# A minibinder against a dienelactone hydrolase domain

The starting design, a minibinder of 63 residues, lay with its first strand paired along a strand of the target and its helix against the neighbouring helical surface. The target was a dienelactone hydrolase domain-containing protein from Alphaproteobacteria. All structures and outcomes here were computed, and no affinity was measured.

Target sequence: MGFAAHLPASGEVMVVGYSSGAIFAEALLSIVPERFAGAVLLRPEPLSSNFRFPGMPAKPILIVAGKHDERRRHDDAAVLTQQLKKAGAVVSLHVVDAGHGWAGRNTDVTLARSCLATVATDQRALLA

Starting design: MSLLLIIYENEKGYAVAELFAIYEDGSSQLLMYESSKKKLTSLEEFIKFLRGIIEKIDYVDNN

Predicted starting complex, target first:
Amino acid sequence: MGFAAHLPASGEVMVVGYSSGAIFAEALLSIVPERFAGAVLLRPEPLSSNFRFPGMPAKPILIVAGKHDERRRHDDAAVLTQQLKKAGAVVSLHVVDAGHGWAGRNTDVTLARSCLATVATDQRALLA
Amino acid sequence: MSLLLIIYENEKGYAVAELFAIYEDGSSQLLMYESSKKKLTSLEEFIKFLRGIIEKIDYVDNN
């Protein structure tokens, strides 16, 4: 097929979700894990305390929790981390000195950008 | 080129999904914007919004 070479490749979508958006991202991962190359979940909570994700071997996922987040249980990020690891994901958990909102002007954004850049680089290295 | 999906709630509490193309030179292009136009409060509404996002990603992927 000689069609346009600029079409995006299937399965290379990165999702970033914040708060309720992180819950949406978790739902997307559970429904169509093959559509996403990885995820950044900011201030997430588990879909349920004993939720089982479908298999997603080696899928990179970043979780950023707030140390003082009054909207989350103290173990929410750890529970979600284990649920995703049981599905085969490679999970990085970062706890930042912040509440439910953003950790000042640069911390959450910097971590998210670093994760996205690392995932893109790793995918290219694996395919080379 | 990579695809980046960002999901959040705006100040009105509406679900928002944005899909960007991210090119190797670091530039970006907004490919899709979707807003629920109301606060979503039920599982059925959440699933409908999510299904719409998936369909639009599939459309972009095929064009």
């Amino acid at each position: 097929m000689g069609f346009a070479a600029h079409l995006p490749a299937s399965g290379e979508v990165m999702v970033v979700g914040y708060s309720s958006g992180a819950i949406f991202a978790e739902a997307l991962l559970s429904i169509v894990p093959e559509r996403f190359a990885g995820a950044v979940l900011l201030r997430p909570e588990p879909l349920s305390s004993n939720f089982r994700f479908p298999g997603m071997p080696a899928k990179p996922i970043l979780i950023v929790a707030g140390k003082h987040d009054e909207r989350r249980r103290h173990d929410d990020a750890a529970v979600l981390t284990q649920q995703l690891k049981k599905a085969g994901a490679v999970v990085s958990l970062h706890v930042v000195d912040a509440g439910h909102g953003w950790a000042g002007r640069n911390t959450d954004v910097t971590l998210a950008r670093s994760c996205l850049a690392t995932v893109a680089t790793d995918q290219r290295a694996l395919l080379a | 080129m990579s695809l980046l999906l960002i999901i959040y709630e705006n100040e009105k509490g509406y679900a928002v999904a944005e899909l960007f193309a991210i090119y190797e030179d670091g530039s970006s292009q907004l490919l899709m914007y979707e807003s629920s136009k109301k606060k979503l409060t039920s599982l059925e509404e959440f699933i409908k919004f999510l299904r719409g996002i998936i369909e639009k990603i599939d459309y972009v992927d095929n064009n």

Binder residues Leu3, Leu5 and Ile7 made backbone hydrogen bonds to target Met14, Val16 and Tyr18. Ile7, Ala15, Leu40, Phe46, Phe49 and Leu50 of the binder surrounded target Phe24, and binder Asp58 formed a salt bridge with target Arg35. Below, target residues are labelled as such, and all others belong to the binder. Each trial altered the best design so far, called the incumbent.

## The first strand and the end of the helix

Trial 1 put isoleucine in place of Leu4, serine in place of Leu5, valine in place of Ile6 and glutamate in place of Ile7. Leu4 had rested on target Met14 and Leu116, Leu5 on target Val15 and Phe36, and Ile7 on target Val15, Gly21 and Phe24, while Ile6 grazed target Val16. The changes made predicted binding far weaker. No reliable pose emerged, probably because polar groups now faced a hydrophobic surface, though no single change could be blamed.

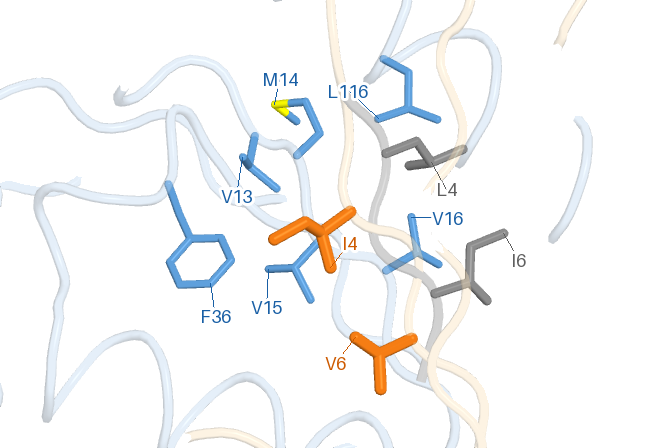
Isoleucine in place of Leu4 and valine in place of Ile6, overlaid on the earlier pose near target Met14, Val16 and Leu116, with old side chains gray, new ones orange and target residues blue. In every panel, a dashed line is a polar contact in that particular model; only those that persist from model to model count as bonds in the text.

Trial 2 combined glutamine in place of Leu3, serine in place of Leu5, leucine in place of Ile57 and isoleucine in place of Asn63. Leu3 had lain against target Val13, and Leu5 against target Val15 and Phe36. Ile57 had brushed target Val13 and Arg35, and Asn63 had no lasting contact. On this prediction, the changes would make binding far weaker. The binder could not be placed with confidence, and suspicion fell on Ser5, which trial 1 shared.

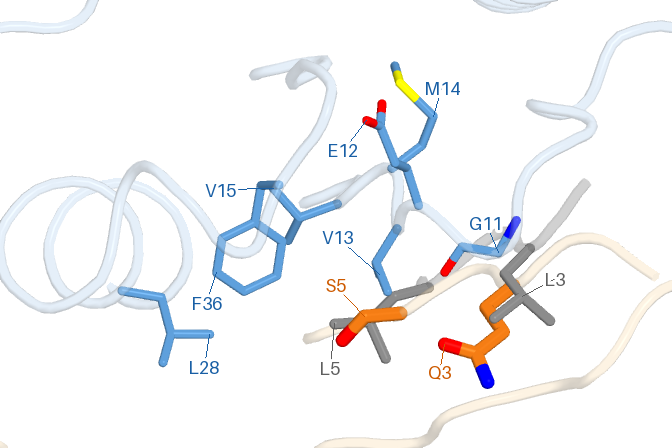
Serine in place of Leu5 and glutamine in place of Leu3, near target Val13, Val15 and Phe36.

Trial 3 put methionine in place of Ile57, the helix residue that only skimmed target Val13 and Arg35. Predicted affinity stood far above that of the incumbent, and the change was kept. Met57 packed against target Val13, Arg35 and Phe36. Its flexible side chain probably settled into this patch more easily than isoleucine, which branches right beside the backbone.

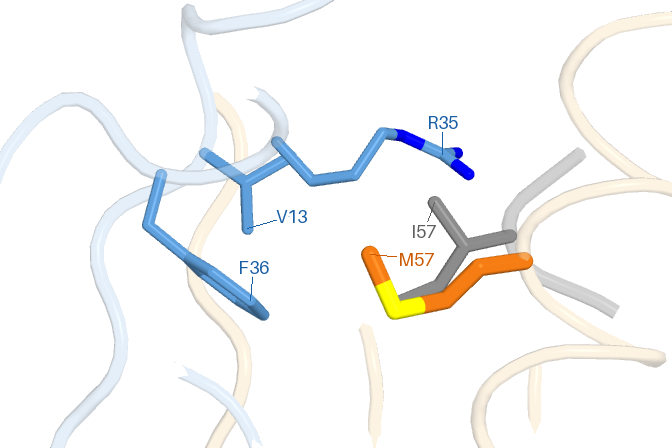
Methionine in place of Ile57, with target Val13, Arg35 and Phe36.

Trial 4 introduced methionine in place of Leu19, phenylalanine in place of Ile53, asparagine in place of Asp61 and glutamate in place of Asn63. In the incumbent, Leu19 grazed target Val13, Ile53 leaned on target Leu28, Asp61 formed a salt bridge with target Arg35, and Asn63 had no steady partner. With these changes, modelled binding came out far weaker. No trustworthy pose remained to inspect. Crowding by the new ring and loss of the charge pair were both plausible causes.

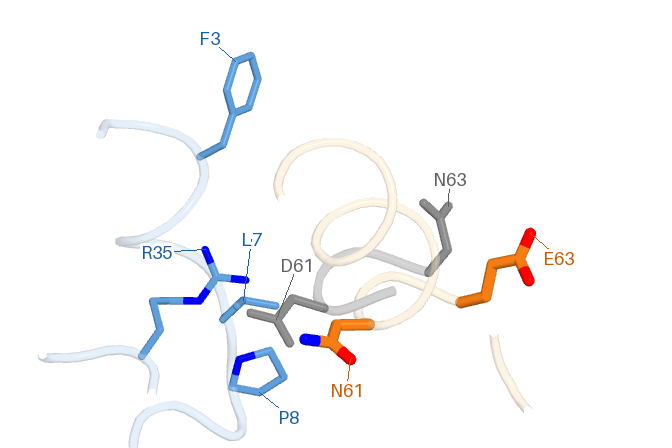
Asparagine in place of Asp61 and glutamate in place of Asn63, near target Pro8 and Arg35.

## The N-terminus and its surroundings

Trial 5 put methionine in place of Ser2, glutamine in place of Leu3, aspartate in place of Glu24 and alanine in place of Met32. Ser2 had just reached target Ala120, Leu3 had packed against target Val13, and the other two had no regular contact. Predicted binding by this variant surpassed that of the incumbent, so all four changes were carried forward. Met2 lay on target Met14 and Leu116, and Asp24 formed a salt bridge with target Arg124. Gln3 kept leucine's contacts, and Ala32 stayed clear of the target. The added packing or the charge pair may have helped, but neither was tested alone.

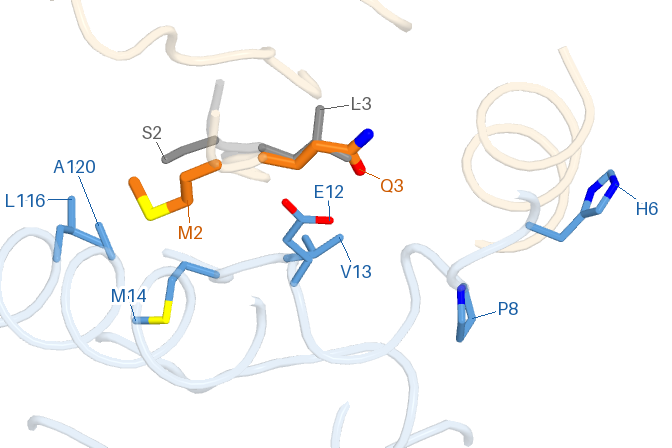
Glutamine in place of Leu3 and methionine in place of Ser2, near target Val13, Met14 and Leu116.

Trial 6 evaluated lysine in place of Ile6, which had only grazed target Val16. The computed effect on binding was neutral, and the incumbent stayed. Lys6 made the same glancing contact, while Ile7 picked up target Ala25. Position 6 apparently lay far enough out of the interface to accept a charge.

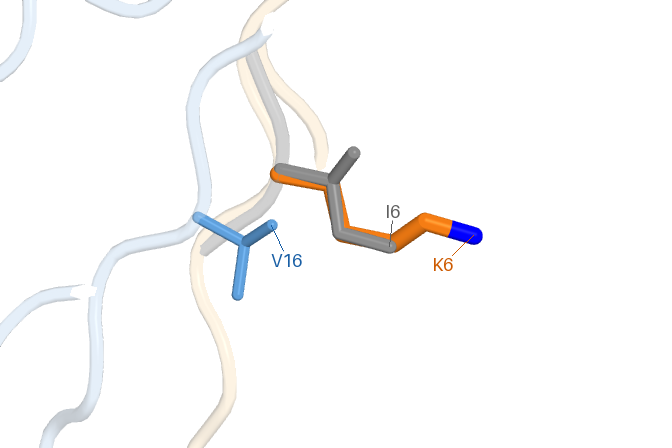
Lysine in place of Ile6, beside target Val16.

Trial 7 put arginine in place of Gln3, which packed against target Val13 and made a backbone hydrogen bond to target Met14. This made predicted binding essentially no different, and it was not kept. Arg3 preserved those contacts and also reached target Ser10. The backbone bond is available to either residue, which probably explained the tolerance.

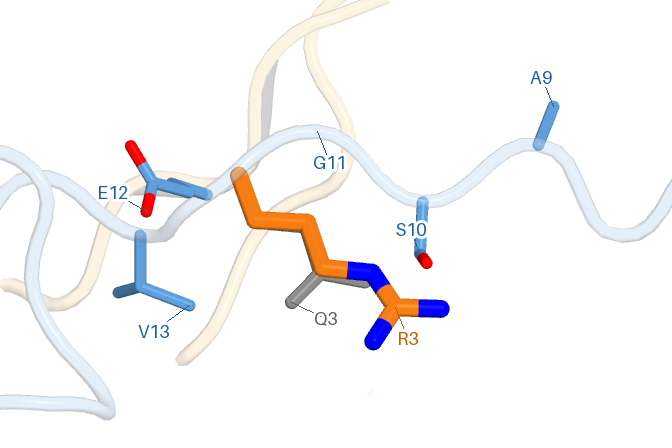
Arginine in place of Gln3, near target Ser10 and Val13.

Trial 8 restored serine in place of Met2, leucine in place of Gln3, glutamate in place of Asp24 and isoleucine in place of Met57. The outgoing residues had touched, respectively, target Met14 and Leu116, target Val13 and Met14, target Arg124, and target Val13, Arg35 and Phe36. On this prediction, the reversions would make binding weaker. Ser2 and Glu24 lost touch with the target, Ile57 retained only target Phe36, and Leu3 behaved like glutamine. Any of the losses could have contributed.

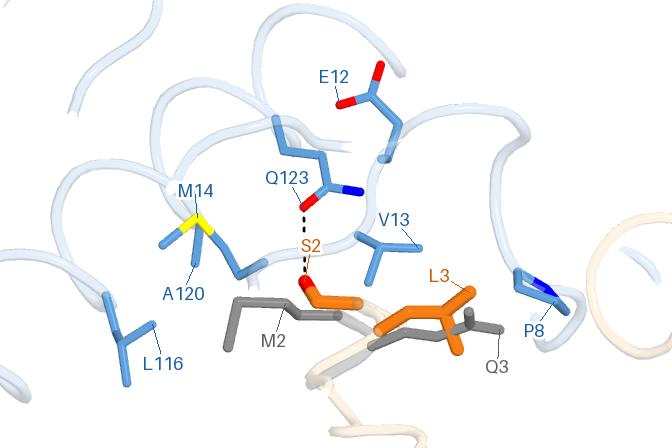
Leucine in place of Gln3 and serine in place of Met2, near target Val13, Met14 and Leu116.

## The hydrophobic face

Trial 9 put glutamine in place of Leu5, which packed against target Val15 and Phe36 and paired its backbone with target Met14 and Val16. Predicted affinity stood far below that of the incumbent. The binder adopted a different pose, with Gln5 merely brushing target Val16. An amide probably could not be buried here without hydrogen-bonding partners.

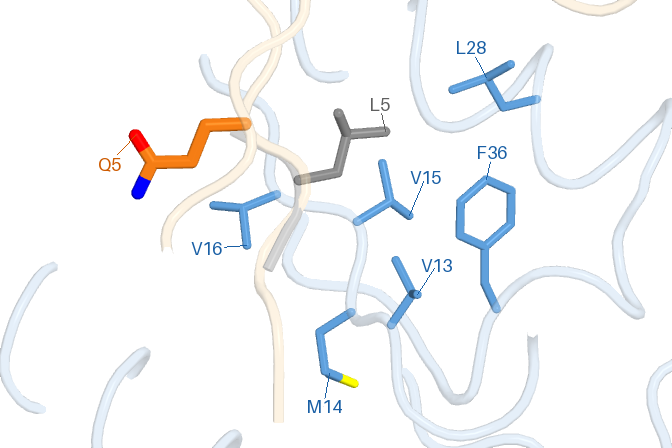
Glutamine in place of Leu5, near target Val15, Val16 and Phe36.

Trial 10 tested isoleucine in place of Met57 by itself. Met57 had packed against target Val13, Arg35 and Phe36, with a backbone hydrogen bond to that arginine. With isoleucine, modelled binding came out weaker than for the incumbent. Only the contact with target Phe36 survived, again suggesting that an early branch fitted poorly. This change alone could have accounted for the decline in trial 8.

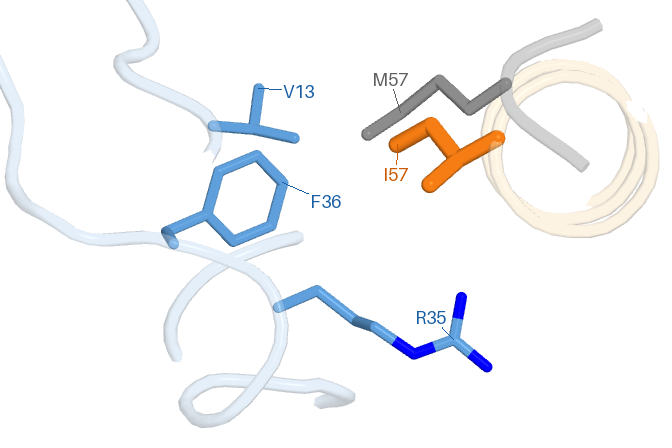
Isoleucine in place of Met57, with target Val13, Arg35 and Phe36.

Trial 11 put leucine in place of Phe49, a helix residue resting on target Phe24. Predicted binding by this variant trailed that of the incumbent by a wide margin. Leu49 made no steady contact, and Ile53 also lost its hold on target Leu28. The larger ring had probably both covered target Phe24 and helped seat the helix.

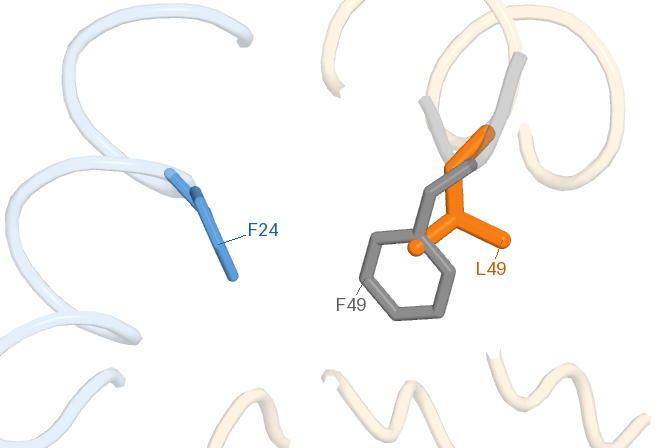
Leucine in place of Phe49, beside target Phe24.

Trial 12 evaluated proline in place of Ile6, leucine in place of Ile7, glutamine in place of Asp24 and glutamate in place of Asp58. Ile6 had grazed target Val16, and Ile7 had packed against target Val15, Gly21 and Phe24. Asp24 and Asp58 had paired with target Arg124 and Arg35, respectively. The computed effect on binding was strongly unfavorable. Gln24 lost the salt bridge, yet Pro6 and Glu58 kept their contacts and Leu7 even added target Ala25. These contacts hardly explained so large a drop. Proline, which lacks a backbone NH, may have strained the binder's sheet, but it was not tested alone.

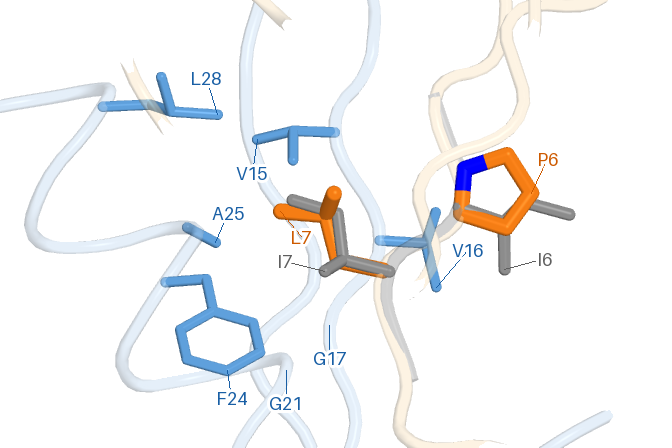
Leucine in place of Ile7 and proline in place of Ile6, near target Val15, Val16, Phe24 and Ala25.

Trial 13 put phenylalanine in place of Leu5, the strand residue lying against target Val15 and Phe36. The change made predicted binding far weaker. No dependable pose was found. Taken with the serine and glutamine variants, this suggested a site selective for shape as well as hydrophobicity, with too little room for a ring.

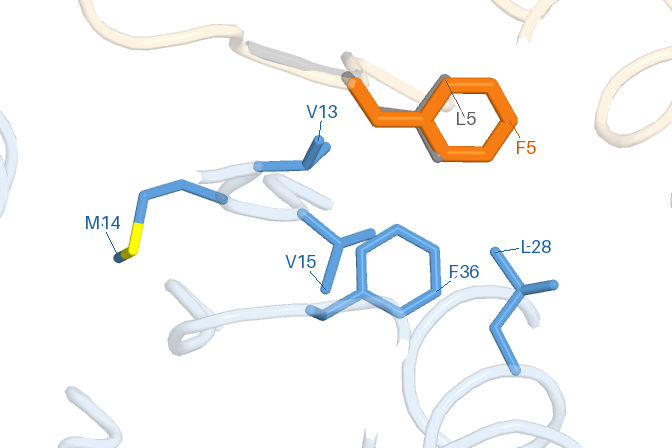
Phenylalanine in place of Leu5, near target Val15, Leu28 and Phe36.

Trial 14 put valine in place of Ile7, which packed against target Val15, Gly21 and Phe24 and paired its backbone with target Val16 and Tyr18. On this prediction, valine would make binding weaker. Val7 lost the packing on target Val15 and the hydrogen bond to target Tyr18, but kept the rest. One carbon shorter, it probably left the space underfilled.

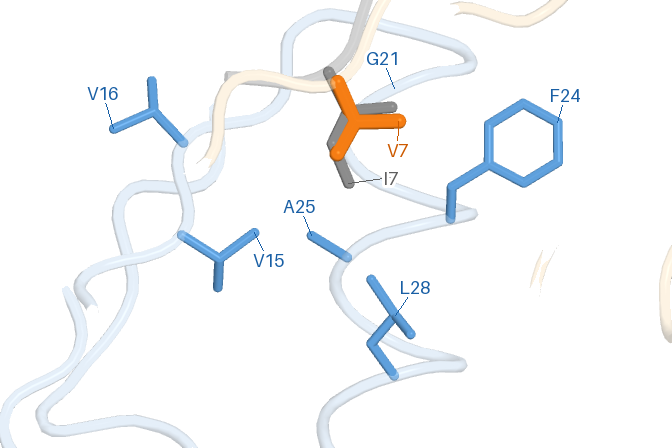
Valine in place of Ile7, near target Val15, Gly21 and Phe24.

## The third strand and the interface rim

Trial 15 put leucine in place of Glu34, a third-strand residue with no persistent target contact. Predicted affinity stood above that of the incumbent, and the variant took its place. Leu34 did not engage the target either, so its contacts offered no explanation. It may have steadied the binder's own fold.

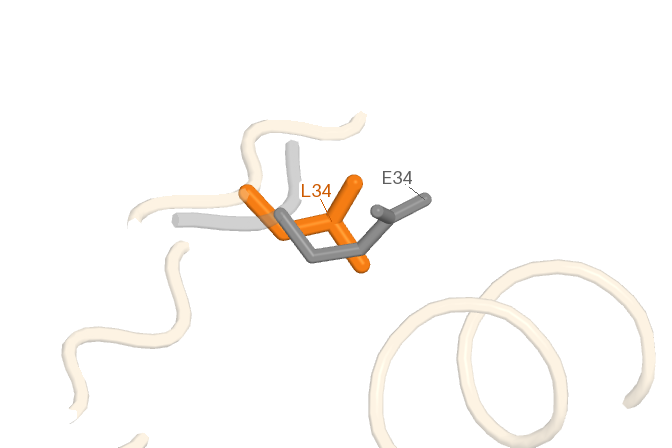
Leucine in place of Glu34, with no target residue close enough to be drawn.

Trial 16 put glutamate in place of Asp61, a salt-bridge partner of target Arg35. With this change, modelled binding came out about equal to that of the incumbent, which was retained. Glu61 kept the bridge and also touched target Ser10. The flexible arginine could apparently meet an acid of either length.

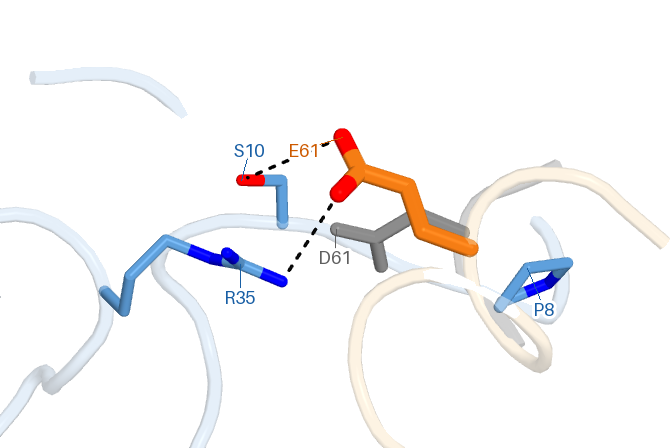
Glutamate in place of Asp61, near target Ser10 and Arg35.

Trial 17 combined serine in place of Met2, lysine in place of Gln3, lysine in place of Phe46 and leucine in place of Met57. In the incumbent, Met2 touched target Met14, and Gln3 touched target Val13 and Met14. Phe46 covered target Ile23, Phe24 and Ala27, and Met57 lay against target Val13, Arg35 and Phe36. Predicted binding by this variant resembled that of the incumbent, and it was not adopted. Ser2 lost contact, Lys3 matched glutamine, and Lys46 held only target Phe24. Leu57 packed against target Phe36 and made a backbone hydrogen bond to target Arg35. Neither methionine nor Phe46 seemed indispensable, although opposing effects could have cancelled.

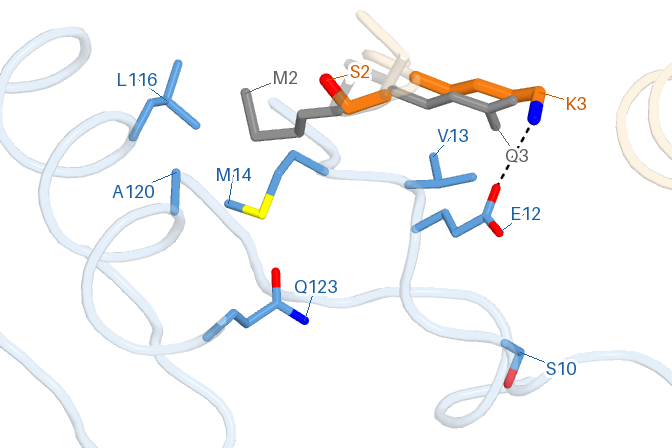
Lysine in place of Gln3 and serine in place of Met2, near target Val13 and Met14.

## What this target wants from a binder

The best design overall came from trial 15. It carried Met2, Gln3, Asp24, Ala32, Leu34 and Met57, and its predicted binding was far stronger than that of the starting design. Its interface was modelled with confidence, though the salt bridge to target Arg124 was no longer evident.

Final design: MMQLLIIYENEKGYAVAELFAIYDDGSSQLLAYLSSKKKLTSLEEFIKFLRGIIEKMDYVDNN

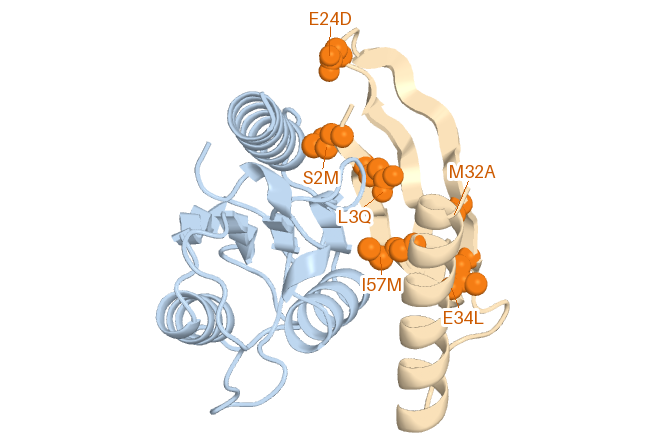
The whole final complex, with the target pale blue, the binder pale orange and side chains that differ from the start as orange spheres.

The predictions favored a strand paired with target Met14, Val16 and Tyr18 and anchored by closely fitting aliphatic side chains: leucine at binder position 5, against target Val15 and Phe36, and isoleucine at 7. From the helix they favored phenylalanine at 49, on target Phe24, and methionine over isoleucine at 57, where leucine also appeared workable. Acids at 58 and 61 faced target Arg35, though their charge was never removed in isolation. Positions 3 and 6 accepted long, charged side chains, and leucine at 34 helped without touching the target.

The predictions weighed against polar or aromatic residues at position 5 and against smaller side chains at 7 or 49. Less certainly, they also disfavored a charge at 7 and proline within the pairing strand.